Mutating a nanobody against a Streptomyces TetR-like protein

The target is a TetR-like C-terminal domain-containing protein from Streptomyces.

Target sequence: MGAVALEGFAELTASLRAAVQEGAAGREAMAALARAYTDFAAGNPALYDAMFSLDNGLPFADEATPAPLREAFQSLLDPLADHTRPDEPGLFVETFWAALHGLVTLTRAGRLPTDRVPDRLTLLVNRFVPR

Starting nanobody, numbered sequentially along the chain: QVQLQESGGGLVQPGGSLRLSCSASGSSIEGYSLGWYRQALGKQRELVANIGPGGRTYYIDSVKGRFTISRDNAKNMVYLQMNSLKPEDTAVYFCNAYLYIFQASPHPSDYWGQGTQVTVSS

Modelled complex:
């Protein structure tokens, strides 16, 4: 189970990096990341659940964040880091990720209608867009 | 566990300089996001500067160009060089070490020092 979760973060990383065109920044990059994230979750429901299961069996030997998880965070941070002012980039990105996860989780639980996903992503991006 | 201790605070005249140091012990700071925060009397603690594990720096607008954050992972040290100090920089300065949420482990991910006073007054 741990190995499956780590593969999930690696696949997420690849999807996020592929979605952001070289030179894209700010709103454009954020919108691309949000869409790629939600598409990944929708296309890989069992894998997504394994990635975020509290009992996913990930080893915490040496007390280090697993590399695939670290790379997934970096794939969100790299295109956004210079465009988060006045916010600190790491905190900005982890908050953005938490928001995406919440939308995905509630949608998959049947708590949010799927036909409104584009509207919710537009709203989210508009609230996170650097001023 | 990471334990942080600040030093280098003091009284300085406007326009002066101070260098704050933060010594970490218990574990390496490598991999941590490291920050300096300040709290003026009667105000909430605010971020001043941050340096990520890869060396990316961040400064709030009021200190940009005057303050420089740096890290020395080999010595387990974080520094804040403060130049062109103003009375509004008067505060207790705190060192912080933080791991972002998706880097979490079963161990604590947020560590603070005790603070060092910086007073800018004539």
């Amino acid at each position: 189970m741990g190995a499956v979760a780590l593969e999930g973060f690696a696949e997420l990383t690849a999807s996020l990096r592929a979605a952001v065109q070289e030179g894209a920044a700010g709103r454009e990059a954020m919108a691309a990341l949000a869409r790629a994230y939600t598409d990944f979750a929708a296309g890989n429901p069992a894998l997504y659940d394994a990635m975020f299961s509290l009992d996913n069996g990930l080893p915490f030997a040496d007390e280090a964040t697993p590399a695939p998880l670290r790379e997934a965070f970096q794939s969100l941070l790299d295109p956004l880091a210079d465009h988060t002012r006045p916010d600190e980039p790491g905190l900005f990105v982890e908050t953005f990720w938490a928001a995406l996860h919440g939308l995905v989780t509630l949608t998959r639980a049947g708590r949010l209608p799927t036909d409104r996903v584009p509207d919710r992503l537009t709203l989210l991006v508009n609230r996170f867009v650097p001023r | 566990q990471v334990q942080l201790q600040e030093s280098g605070g003091g009284l300085v005249q406007p326009g002066g300089s101070l260098r704050l140091s933060c010594s970490a012990s218990g574990s390496s700071i490598e991999g941590y996001s490291l920050g300096w925060y300040r709290q003026a009397l009667g105000k909430q603690r605010e971020l001043v500067a941050n340096i990520g594990p890869g060396g990316r720096t961040y400064y709030i607008d009021s200190v940009k160009g005057r303050f420089t954050i740096s890290r020395d992972n080999a010595k387990n040290m974080v520094y804040l060089q403060m130049n062109s100090l103003k009375p509004e920089d008067t505060a207790v300065y705190f060192c912080n070490a933080y791991l972002y949420i998706f880097q979490a482990s079963p161990h604590p991910s947020d560590y603070w020092g005790q603070g060092t006073q910086v007073t800018v007054s004539s």

Every structure and outcome here comes from computation, with no affinity measured.

Design 1. According to the structural model, S to R at position 105 in CDR3 decreases binding relative to the starting nanobody, our first parent. Neither sequence docks reliably, so contacts cannot explain the difference.

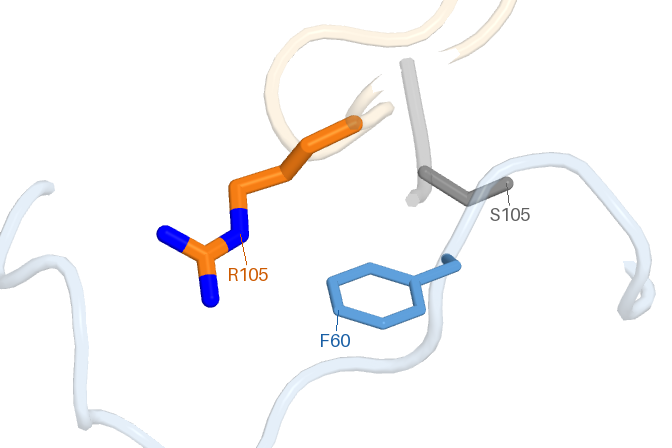
S to R at position 105 near target F60, with the old side chain gray, the new one orange and target residues blue. In every panel, a dashed line is a polar contact in that particular model; the text counts only contacts that most of the models share.

Design 2. R to Q at position 56 in CDR2 is predicted to harm binding. It removes a positive charge, but with the binder's placement uncertain, we cannot identify a lost partner.

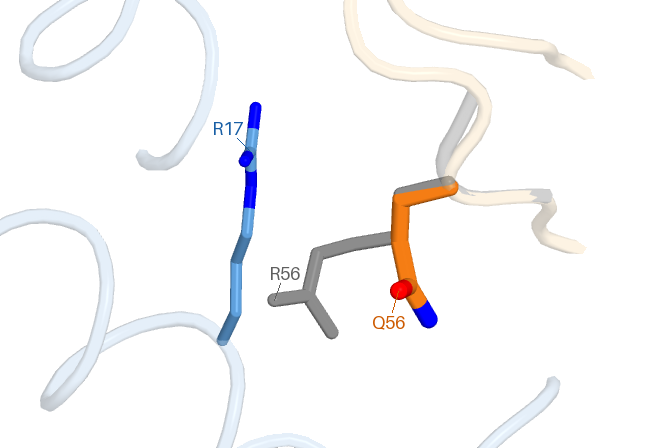
R to Q at position 56, with target R17.

Design 3. Together, Q to R at position 103 and H to P at position 107 are computed to be detrimental. They add charge and backbone rigidity to CDR3, and the model still finds no dependable pose.

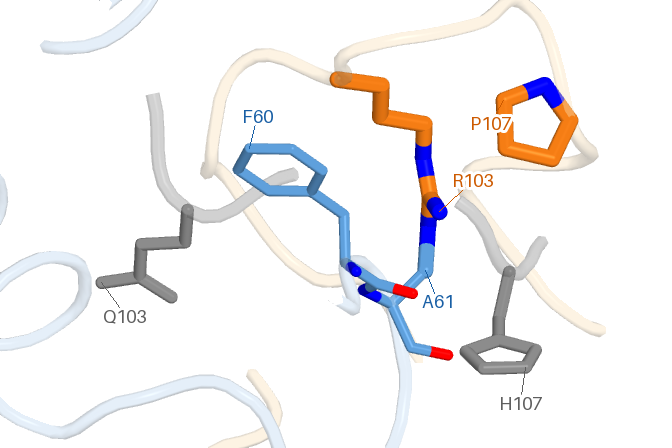
Q to R at position 103 and H to P at position 107, with target F60 and A61.

Design 4. Compared with the parent, R to N at position 56 plus Y to Q at position 100 produces looser predicted binding. A charge and an aromatic ring give way to amides, with no trustworthy contacts to tell their effects apart.

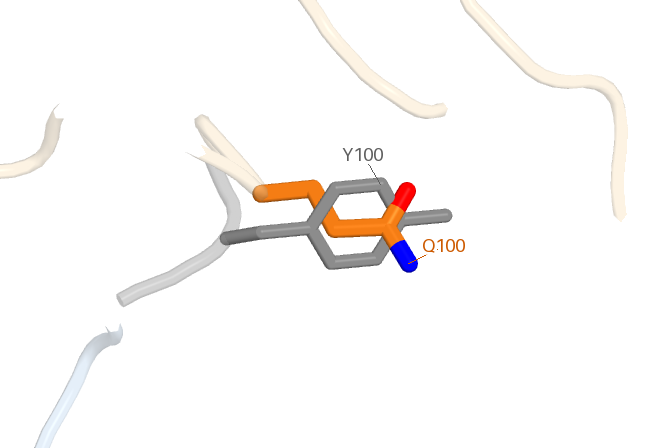
Y to Q at position 100, with no target residue close enough to draw.

Design 5. The mutation is R to Y at position 56, and the computed verdict is destabilizing for binding. Like the amides, an aromatic ring here leaves the docking unresolved, so the parent stays.

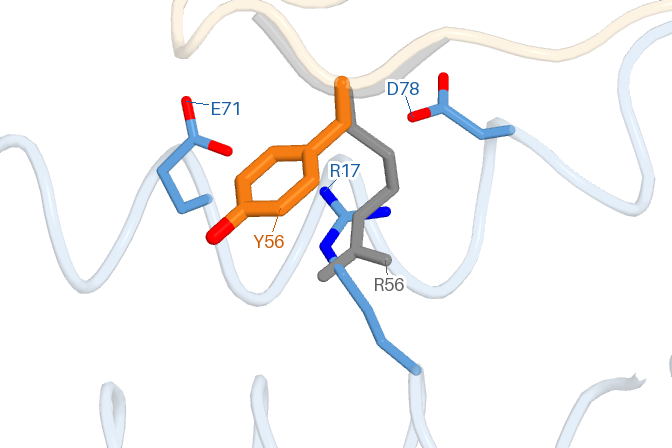
R to Y at position 56, with target R17, E71 and D78.

Design 6. Y to F at position 58 in CDR2 is evaluated, and the predicted call is favorable. A credible pose appears, with F58 lying against the target loop of R85, P86, D87 and E88 and the helix residue P89. Only a hydroxyl is removed, which suggests that a plain ring sits more comfortably against the prolines and the nonpolar parts of the charged residues. This design becomes the parent.

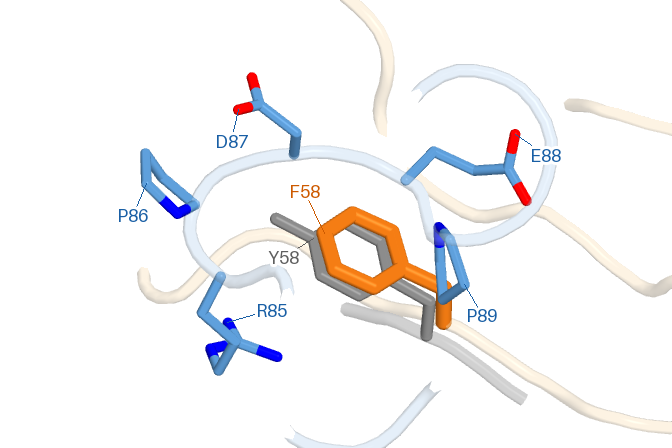
Y to F at position 58, with target R85, P86, D87, E88 and P89.

Design 7. In the model, G to D at position 54 in CDR2 decreases binding. The parent's G54 has no consistent target contact, yet the pose becomes unreliable with D54. Perhaps the loop needs glycine's flexibility or cannot accommodate a charge here.

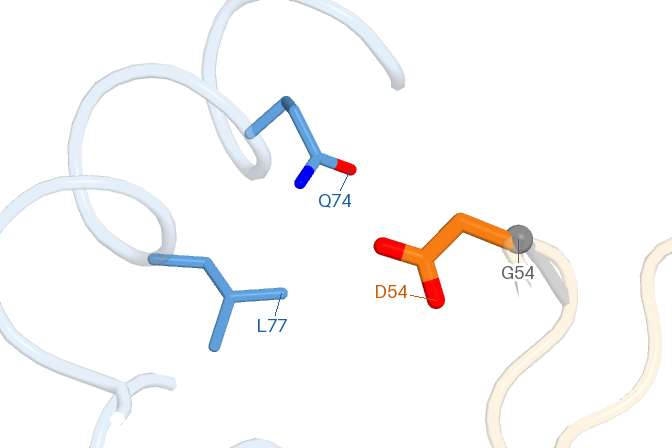
G to D at position 54, overlaid on the parent's pose, with target Q74 and L77.

Design 8. R to K at position 56 with P to G at position 106 is expected to be harmful. In the parent, R56 rests on target A81 and forms a salt bridge with D82, while the binder's P106 lies against target F60. The mutant cannot be placed with confidence. Lysine keeps the charge but has less reach, and glycine loosens the backbone, so either could be responsible.

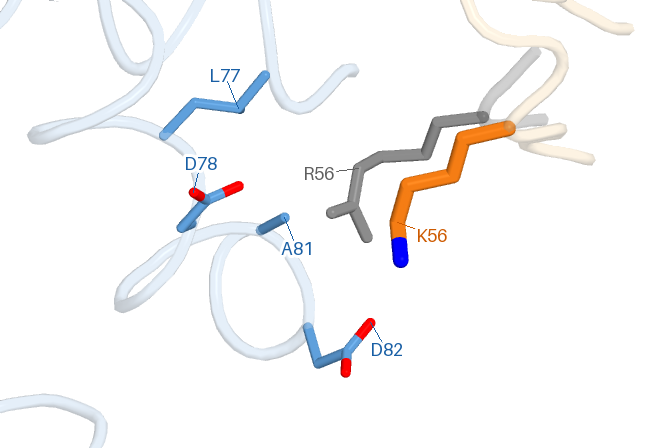
R to K at position 56, with target L77, D78, A81 and D82.

Design 9. For predicted binding, I to A at position 101 with Q to G at position 103 is beneficial. I101 leans on target E94 and hydrogen-bonds to it through the backbone, whereas A101 sits against target L69 and R70. Q103 grazes target T65 and L69, and G103 grazes F52, L69 and W97.

Their CDR3 neighbors gain contacts too: L99 meets target T65 and R70, and Y100 hydrogen-bonds to the backbone of target L91. Smaller side chains may let the loop settle more closely, though neither mutation can be credited alone. Both carry forward.

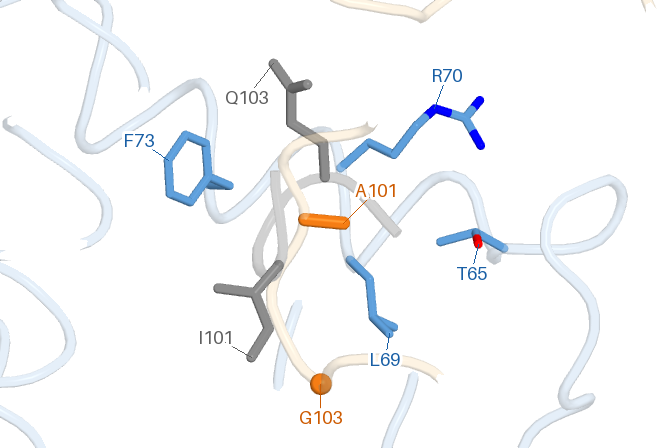
I to A at position 101 and Q to G at position 103, with target T65, L69, R70 and F73.

Design 10. F to L at position 58 with Y to H at position 111 produces much looser modelled binding than the parent. L58 retains only R85 and P89 from the target stretch that F58 covers. In CDR3, Y111 presses against target D62 and hydrogen-bonds to it, but the shorter H111 only brushes it. New contacts from the binder's S33 and Y100 to target E88 apparently fail to compensate.

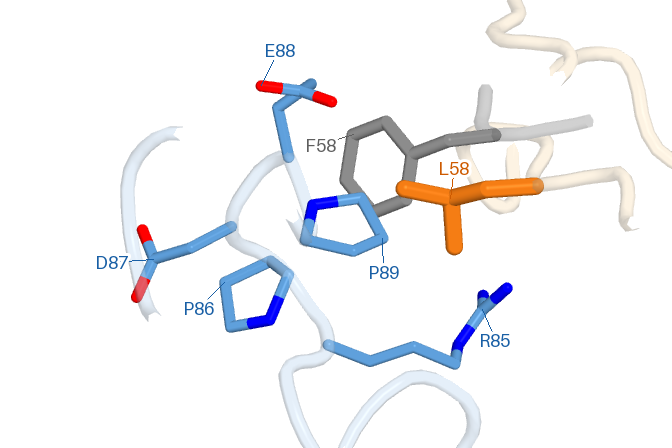
F to L at position 58, with target R85 through P89.

Design 11. The mutations are F to L at position 58 and S to L at position 105, and the predicted verdict is strongly destabilizing. L105 touches target F60 just as S105 does, while L58 keeps only target R85. The binder's S33 and Y100 again pick up target E88. The repeated loss suggests that branched leucine covers this surface less well than a flat ring, although it is not tested alone.

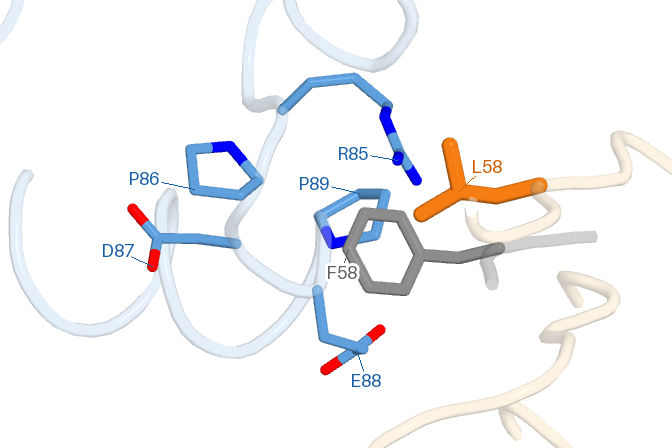
F to L at position 58, alongside target R85, P86, D87, E88 and P89.

Design 12. G to R at position 103 is evaluated, and the computed call is strongly unfavorable. G103 lies at the edge of the target's hydrophobic F52, L69 and W97, and with R103 the pose is no longer dependable. A long, charged side chain probably has neither room nor a suitable partner there.

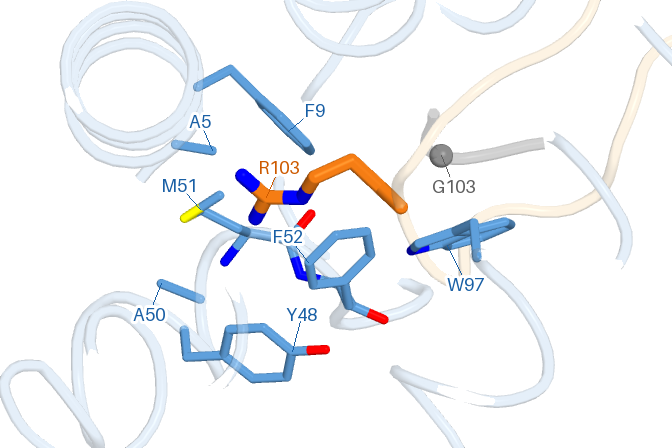
G to R at position 103, overlaid on the parent's pose, with target residues including F9, F52 and W97.

Design 13. According to the model, G to R at position 103 with S to P at position 105 greatly decreases binding. The binder shifts: R103 lands on target A61, and P105 skims target L54 where S105 rests on F60. The binder's F58 loses target P86, and its L99 loses T65 and R70. Given design 12, the arginine may be enough to explain the decline.

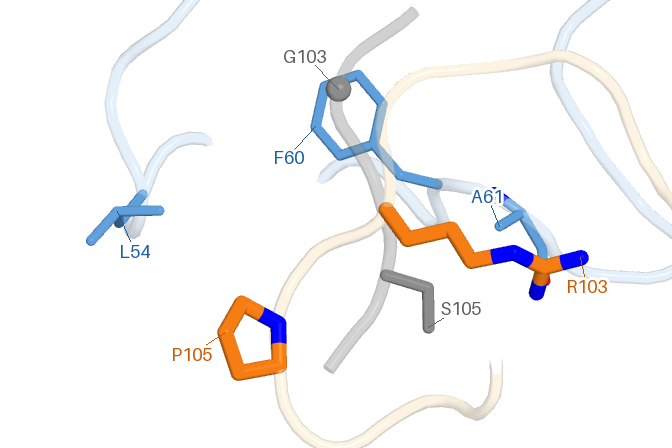
G to R at position 103 and S to P at position 105, with target L54, F60 and A61.

Design 14. F to L at position 102 with P to N at position 108 is predicted to benefit binding. L102 gives up F102's contacts with target L12 and F52, but stays among F9, A72, F73, L76 and W97 and keeps the backbone-to-backbone hydrogen bond with L69. P108 has no lasting contact, whereas N108 hydrogen-bonds to the backbone of target F60 and touches A61.

Leucine evidently still suits the hydrophobic pocket, and the amide may add an anchor, but their contributions cannot be separated. This design is the new parent.

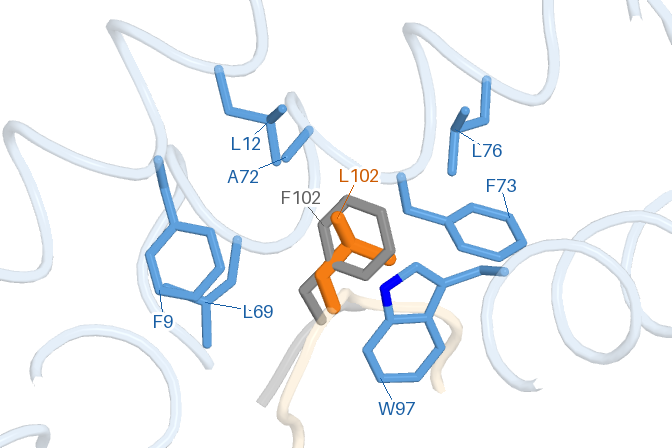
F to L at position 102, with target F9, L12, L69, A72, F73, L76 and W97.

Design 15. For computed binding, S to T at position 28 in CDR1 with H to D at position 107 in CDR3 is roughly neutral. Neither position consistently touches the target before or after, which probably explains why even a new charge matters little. The parent is kept.

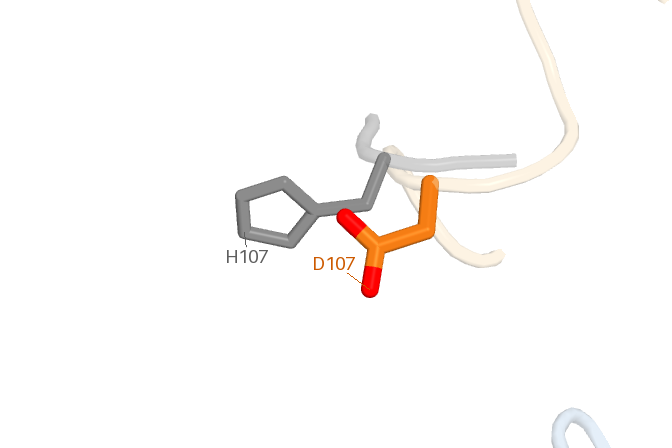
H to D at position 107, with no target residue within drawing range.

Design 16. S to T at position 28 alone produces predicted binding about equivalent to the parent's. The extra methyl group finds no stable contact with the target and is not carried forward.

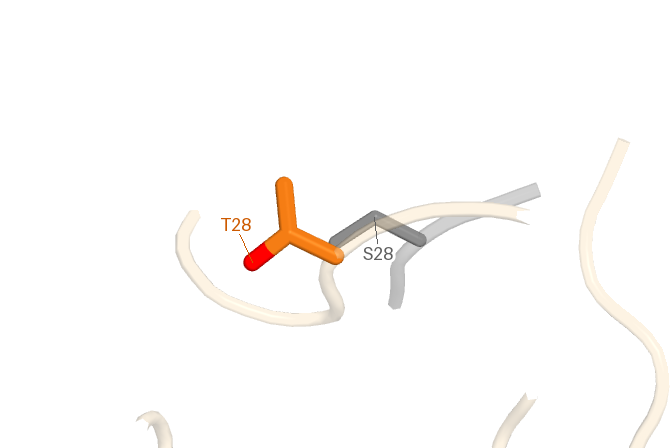
S to T at position 28, with no target residue near enough to show.

Design 17. The mutations are R to Y at position 56 and F to L at position 58, and the modelled verdict is strongly destabilizing. Y56 lies against target L77, A81 and P89 but cannot keep R56's salt bridge with D82. L58 reaches only target R85 and E88.

The binder's L47 also loses target E88, while its Y59 backbone hydrogen bond and D61 salt bridge to target R85 both disappear. New contacts from binder T57 to target R85 and binder Y100 to target E88 seem too little to offset this.

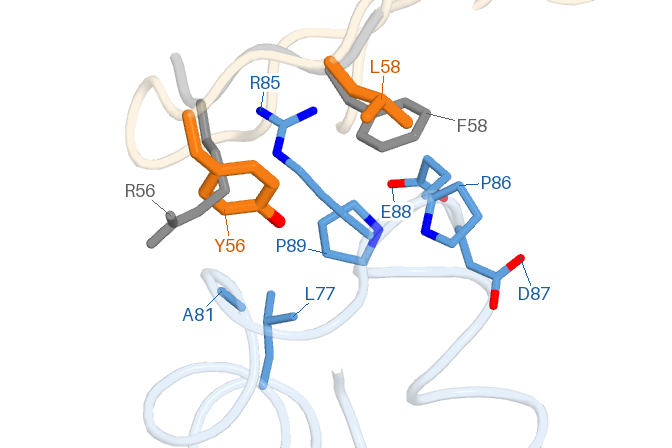
R to Y at position 56 and F to L at position 58, with target L77, A81 and R85 through P89.

Design 14 is the best overall, carrying F58, A101, L102, G103 and N108. It is predicted to bind far better than the starting nanobody, with moderate confidence in the interface.

Final sequence: QVQLQESGGGLVQPGGSLRLSCSASGSSIEGYSLGWYRQALGKQRELVANIGPGGRTFYIDSVKGRFTISRDNAKNMVYLQMNSLKPEDTAVYFCNAYLYALGASPHNSDYWGQGTQVTVSS

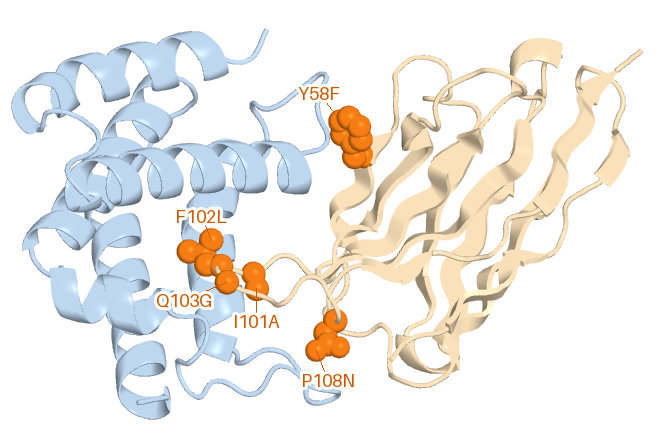
The final complex, with the target pale blue, the binder pale orange and side chains that differ from the start as orange spheres.

In CDR2, the predictions favor a ring without a hydroxyl at position 58, spanning target R85 to P89, and arginine at 56 opposite target D82. Nearby, the binder's Y59 backbone and framework D61 hold target R85, while its L47 and N50 rest against target E88.

In CDR3, they favor a hydrophobic side chain at 102 for the pocket around target F73 and W97, flanked by small residues at 101 and 103. The binder's Y98 hydrogen-bonds to target E94, and its Y100 lies against F73, G90, L91 and E94 while hydrogen-bonding to E88 and the L91 backbone. An amide at 108 can reach the backbone of target F60.

The predictions argue against arginine at 103, aspartate at 54 and, on the evidence of paired mutations only, leucine at 58. The substitutions tried at 28 and 107 in the finished interface offer no predicted gain.